Biochemist: The target is an alpha/beta fold hydrolase from Pseudomonadota: MGNLSFLATSDGASLAYRLDGAAEKPLLALSNSIGTTLHMWDAQLPALTRHFRVLRYDARGHGASSVPPGPYTLARLGEDVLELFDALEVRRAHFLGLSLGGIVGQWLALHAPQRIERLVLANTSAWLGPAAQWDERIATVLQAEDMSETAAGF

The starting minibinder is: SSRRERLLRKEIEQARRWIRENLAPMRSPDGDRSPLVVVILPAGGILVYDLDDDSSVVIPPASDDDDDANISAQIEIAAPFLPDDDALEAARRR

Backbone model:
């Protein structure tokens, strides 16, 4: 099933990731819903690798990634993606985010648009408005899934 | 159903508005192809938004089933639009 790799982020976290598909295809990064691992995408991987080199990662506090002290801001979650792109020497990539990952995708499009080629926002019912109110919303989503304390307190 | 259709219309309009109002910075300069933004809607279906001209198309759900398999199938339907403008043009003709 392929090998996990690990990225040490600038703030000392360790992010587990893997690449699948032909190296010459454009990169598609997949960002998970809360409380899952990169294996949530196993069923879609055959269809996606027909078109892309696929990057899957476990967000901080999840799966094989480390659990630094929280709380985790949306900006930090978005910066984790940018650090993965930088480590892979990928200037620009396609991005697909589901639920929480869709909110991360919105953040990337707003704050680092030059790093995103095509964007897929899946099952997103909340839209980032003026920047101040969204940090409150992400904390609420994490608490509602009973994962915010786990992600924050590991 | 009529309720699902009303929800879908509201979700489409909300997504279109948000993209139009916020994602102009993703547009490519100098006549290069701008990104597509694809939204897999909670009520079902796929919005494909073209940042070049703010046009968009809606691909309806494959079935009227409301179940969880819908998101997995929707991702597989959306994947070809990401690398291939010909797929988008074919969808526009439908």
């Amino acid at each position: 099933m392929g090998n996990l790799s690990f990225l040490a982020t600038s703030d000392g976290a360790s992010l587990a990731y893997r690449l699948d598909g032909a190296a010459e295809k454009p990169l598609l990064a997949l960002s998970n819903s809360i409380g899952t691992t990169l294996h949530m995408w196993d069923a879609q991987l055959p269809a996606l690798t027909r078109h892309f080199r696929v990057l899957r990662y476990d967000a901080r506090g999840h799966g094989a990634s480390s659990v630094p002290p929280g709380p985790y801001t949306l900006a930090r979650l978005g910066e984790d993606v940018l650090e993965l792109f930088d480590a892979l020497e990928v200037r620009r990539a396609h991005f697909l985010g589901l639920s929480l990952g869709g909110i991360v995708g919105q953040w990337l499009a707003l704050h680092a648009p030059q790093r995103i080629e095509r964007l897929v926002l899946a099952n997103t019912s909340a839209w980032l408005g003026p920047a101040a109110q969204w940090d409150e919303r992400i904390a609420t989503v994490l608490q509602a899934e009973d994962m915010s304390e786990t992600a924050a307190g590991f | 159903s009529s309720r699902r259709e009303r929800l879908l219309r509201k979700e489409i309009e909300q997504a279109r508005r948000w993209i139009r109002e916020n994602l102009a910075p993703m547009r490519s300069p100098d006549g290069d192809r701008s990104p597509l933004v694809v939204v897999i809607l909670p009520a079902g279906g796929i919005l494909v938004y073209d940042l070049d001209d703010d046009s968009s198309v809606v691909i309806p759900p494959a079935s009227d089933d409301d179940d969880d398999a819908n998101i997995s199938a929707q991702i597989e339907i959306a994947a070809p639009f990401l690398p291939d403008d010909d797929a988008l043009e074919a969808a526009r003709r439908r």

Structural biologist: Every structure and change in binding here is predicted by computation rather than measured.

Biochemist: The first candidate is L82Y, in the binder's second helix. What happens?

Structural biologist: L82 rests against target F52, R118 and V120 and forms a backbone hydrogen bond with R118. The tyrosine version is predicted to bind much more weakly. Y82 finds no stable contact, the binder shifts, and neighboring F81 loses its hydrogen bond to R118. The ring is probably too bulky for this site.

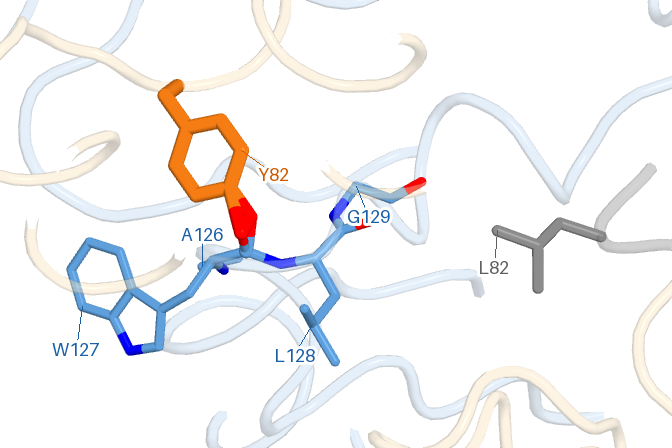
L82Y with the earlier binder overlaid on the new pose, showing the old side chain in gray, the new in orange and target A126, W127, L128 and G129 in blue. Dashes in these pictures mark polar contacts in a single prediction; some don't hold up in repeat predictions, and the text doesn't count them.

Biochemist: What about I40Y, E76F, P80H and L82V together?

Structural biologist: Besides L82, this replaces strand residue I40, which lies against target V120 and A122, E76, which contacts target A47, and P80, which grazes target H51. Predicted affinity is far lower. No reliable binding arrangement emerges, so I cannot single out a cause.

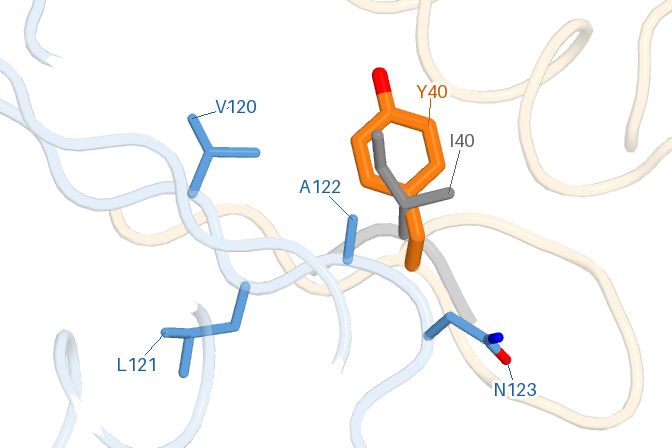
I40Y beside target V120, L121, A122 and N123.

Biochemist: And L36Q, in the binder's strand?

Structural biologist: L36 leans on target R118 and pairs its backbone with target L119. Glutamine is predicted to impair binding. It keeps both contacts and even adds a hydrogen bond to R118, so the contacts don't explain the loss. Perhaps the long aliphatic part of arginine favors a nonpolar neighbor.

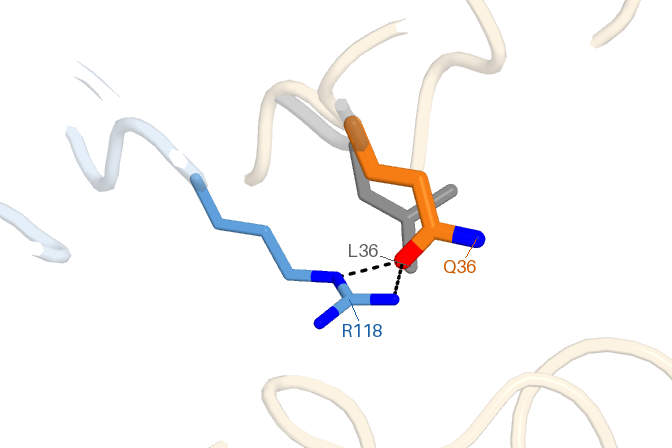
L36Q beside target R118.

Biochemist: How does the combination of W18I, P35W, F81K and L82G fare?

Structural biologist: W18, in the first helix, contacts target Q106, L110, W127 and L128. Loop residue P35 meets target E117 and R118, and F81 and L82 both hydrogen-bond to R118. The predicted effect is negative. W35 reaches a broad target patch including A109, P113 and I116, but the other new residues make only glancing contact, and the binder moves. The lost anchors may outweigh that gain.

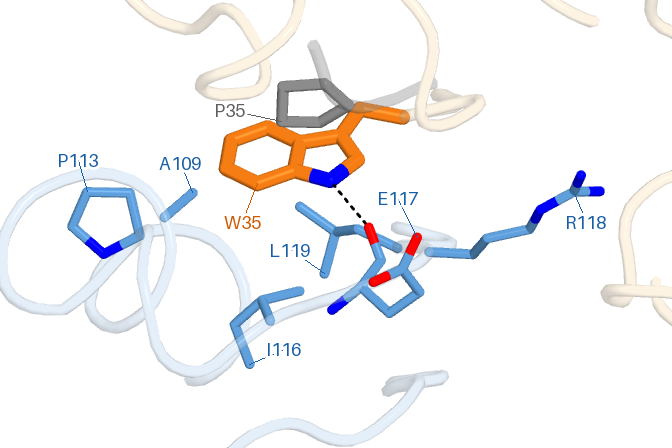
P35W with the earlier binder overlaid on the new pose, near target A109, P113 and I116 through L119.

Biochemist: What does I40L do alone?

Structural biologist: I40 sits against target V120 and A122, pairing its backbone with L121 and N123. With leucine, the design is predicted to bind more tightly and becomes the running best. L40 keeps those contacts. Elsewhere, binder E76 gains a salt bridge to target R50, and binder S34 a backbone hydrogen bond to R118, while F81 loses its own. Moving the side chain's branch outward may let the interface settle differently.

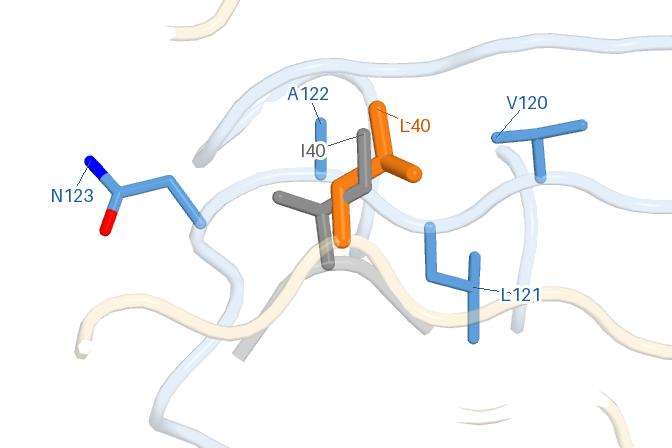
I40L beside target V120, L121, A122 and N123.

Biochemist: On that background, what about A15P, R33W, L36F and V39R?

Structural biologist: A15 and V39 both touch target W127, R33 forms a salt bridge with target E117, and L36 lies on R118. The set is predicted to be very harmful, and the model cannot place the binder with confidence. Proline could disrupt the first helix, and arginine puts charge at a nonpolar contact, but neither is tested alone.

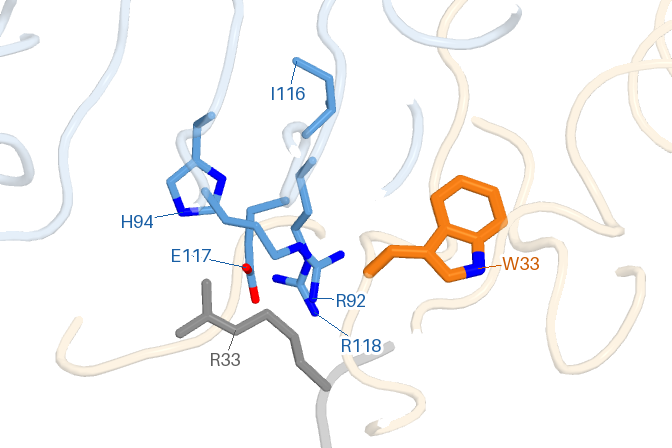
R33W with the variant overlaid on the earlier pose, near target R92, H94, I116, E117 and R118.

Biochemist: Next come L36Y, V37Y, V38L and P42L, in and just beyond the strand.

Structural biologist: L36 and V38 pair with the backbone of the target's L119 to L121 stretch, V37 brushes it, and P42 contacts target N123. Predicted affinity drops sharply. The binder shifts, positions 36 and 38 lose their backbone pairing, L42 loses contact, and binder V39 now pairs with L119. The larger side chains seem to push the strand out of register.

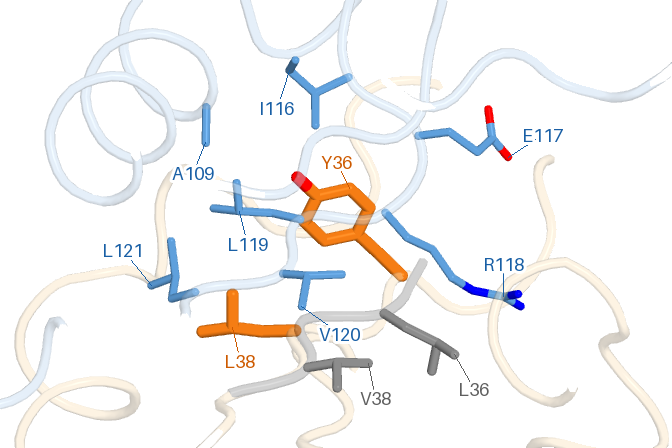
L36Y and V38L near target A109 and I116 through L121.

Biochemist: And L36M with A79R, P80I and L82T?

Structural biologist: L36 lies on R118, A79 skims the target surface from A47 to F52, P80 contacts H51, and L82 rests on F52 and V120. This candidate is predicted to bind far more weakly. M36 retains leucine's contacts, but R79 has no lasting partner, I80 only grazes R118, and T82 moves to H51 as the binder shifts. That suggests trouble in the second helix, though no single substitution is implicated.

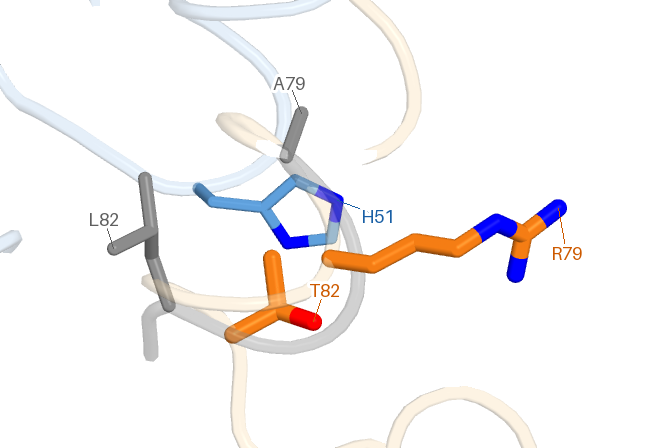
L82T and A79R with the earlier binder overlaid on the new pose, near target H51.

Biochemist: What happens with W18A, S34P, I75V and P83A?

Structural biologist: W18 contacts target Q106, W127 and L128, and S34 has its backbone bond to R118. I75 touches target Q44, L48 and L96, and P83 meets F52. The predicted effect is positive, and all four substitutions join the running best. A18 keeps only L128, P34 preserves the hydrogen bond, V75 gives up L96, and A83 adds H51. Binder A79 also reaches H51, and F81 regains its bond to R118. Smaller side chains may seat the helices better, and proline may stiffen the loop, but the credit belongs to the group.

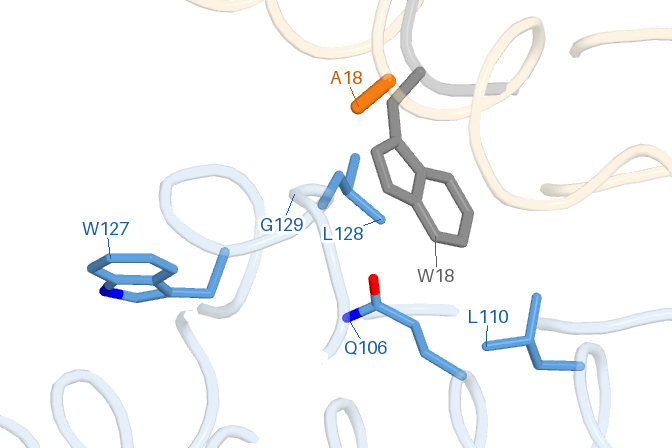
W18A near target Q106, L110, W127, L128 and G129.

Biochemist: What about I71F, in the second helix?

Structural biologist: I71 now only brushes target Q44, L98 and A122. Predicted affinity is essentially unchanged, so the running best stands. F71 contacts those residues more fully and adds target W41. There appears to be room for a ring, with no clear reward for it.

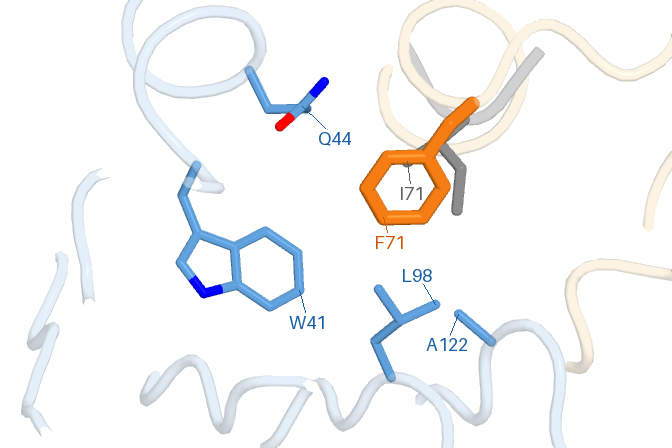
I71F near target W41, Q44, L98 and A122.

Biochemist: And L23F, in the first helix?

Structural biologist: L23 rests on target Q106. The substitution is predicted to be harmless but no real help, and is not kept. F23 extends to target A109 and L119, while binder L82 stops resting against R118, so gain and loss may cancel.

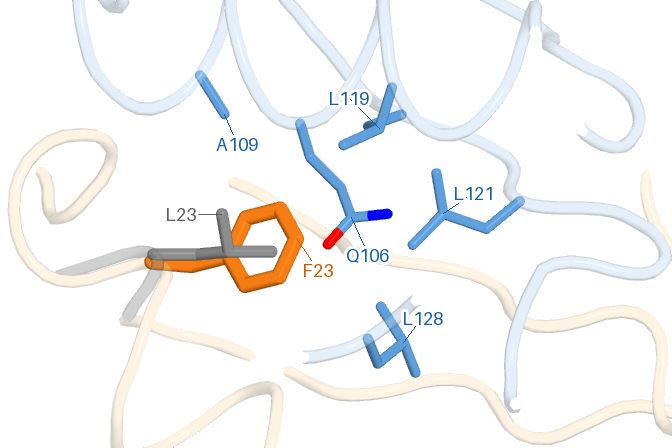
L23F near target Q106, A109, L119, L121 and L128.

Biochemist: What does L23W do at the same position?

Structural biologist: Again replacing the leucine on Q106, tryptophan is predicted to impair binding severely. W23 reaches target L119, L121, L128 and W134, but binder P25 loses P113, M26 loses L119, and R33 loses its salt bridge. A site that accepts phenylalanine may fit the larger indole only by displacing its neighbors.

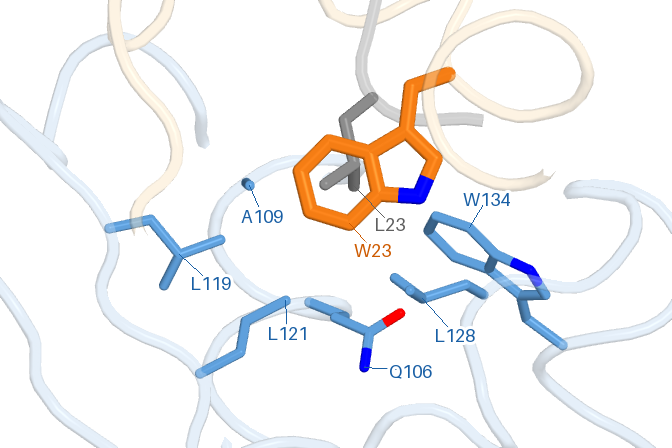
L23W near target Q106, A109, L119, L121, L128 and W134.

Biochemist: How about E11Q, P25D, V38I and R93A?

Structural biologist: E11 grazes target S125, P25 lies on target L110 and P113, V38 pairs with the target's strand and contacts V120, and R93 has no regular partner. Predicted binding stays about level, and none is carried forward. I38 preserves valine's contacts, D25 makes only light ones, and Q11 and A93 make no stable ones. Isoleucine, beta-branched like valine, plausibly suits the strand.

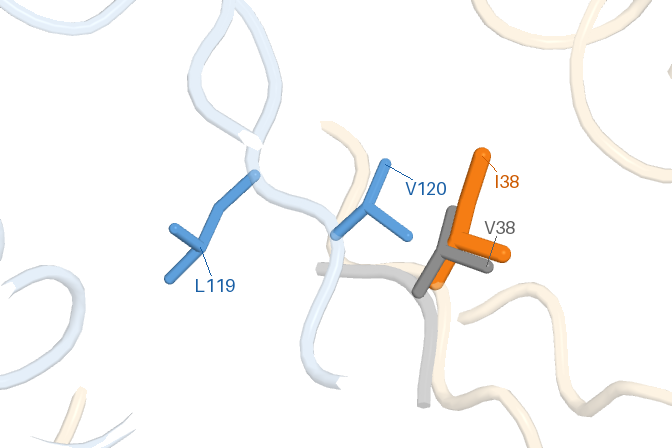
V38I beside target L119 and V120.

Biochemist: And A15M, A18N, P25L and D85Y?

Structural biologist: A15 brushes target L128, A18 rests on it, P25 contacts L110 and P113, and D85 forms a salt bridge with R118. The candidate is predicted to bind more weakly. M15 and N18 turn toward W127, L25 keeps only L110, and Y85 merely skims R118, to which F81 also loses its bond. Removing the charge partner of R118 could contribute, though that is not isolated.

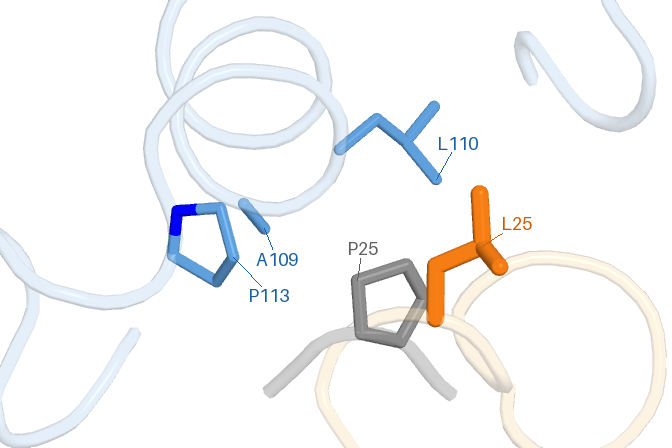
P25L near target A109, L110 and P113.

Biochemist: What about R3E, near the binder's N-terminus?

Structural biologist: R3 has no persistent contact with the target. The predicted effect is neutral, and the substitution is left out. E3 makes no contact either, so the charge reversal is probably too remote to matter.

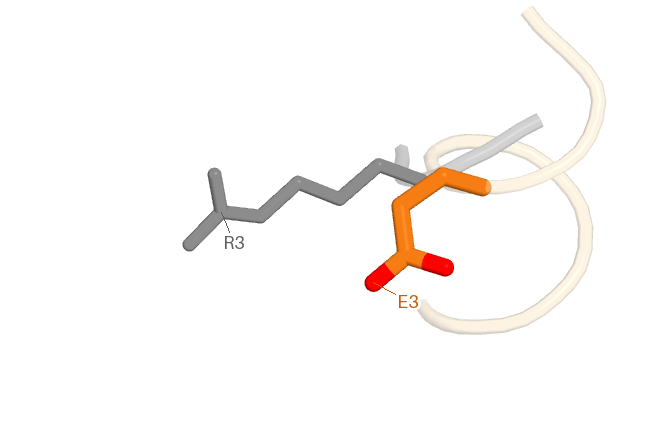
R3E, with no target residue close enough to draw.

Biochemist: Which design is best overall?

Structural biologist: The one carrying W18A, S34P, I40L, I75V and P83A. It has a confidently modelled interface and is predicted to bind more tightly than the start. Its sequence is: SSRRERLLRKEIEQARRAIRENLAPMRSPDGDRPPLVVVLLPAGGILVYDLDDDSSVVIPPASDDDDDANISAQVEIAAPFLADDDALEAARRR

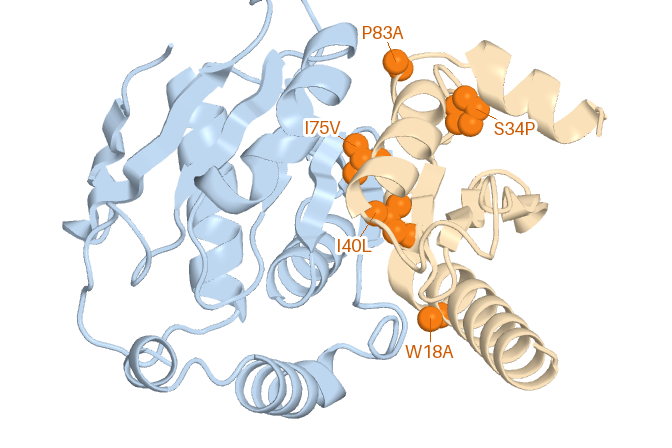
The final complex, with the target pale blue, the binder pale orange and side chains that differ from the start as orange spheres.

Biochemist: So what does this target want from a binder?

Structural biologist: The predictions favor a binder strand paired in register with target L119 to L121, carrying moderately sized nonpolar side chains: leucine at 36, valine or isoleucine at 38, and leucine at 40 against target V120 and A122.

They also favor binder L82 against target F52 and V120, with compact V75, A79 and A83 along the target's Q44 to F52 surface. Target R118 is a hub, engaging the binder's backbone at 34, 81 and 82 and the charge of D85. Binder E76 and R33 supply salt bridges to target R50 and E117. In the first helix, alanine can serve at 18, while L23, P25 and M26 cover the target's Q106 to P113 face.

The predictions argue against tyrosine at 82, glutamine at 36, tryptophan at 23, and enlarging several strand residues at once. Phenylalanine is tolerated at 23 or 71, but extra contacts alone do not raise predicted affinity, and fitting without disturbing the neighbors seems to matter more.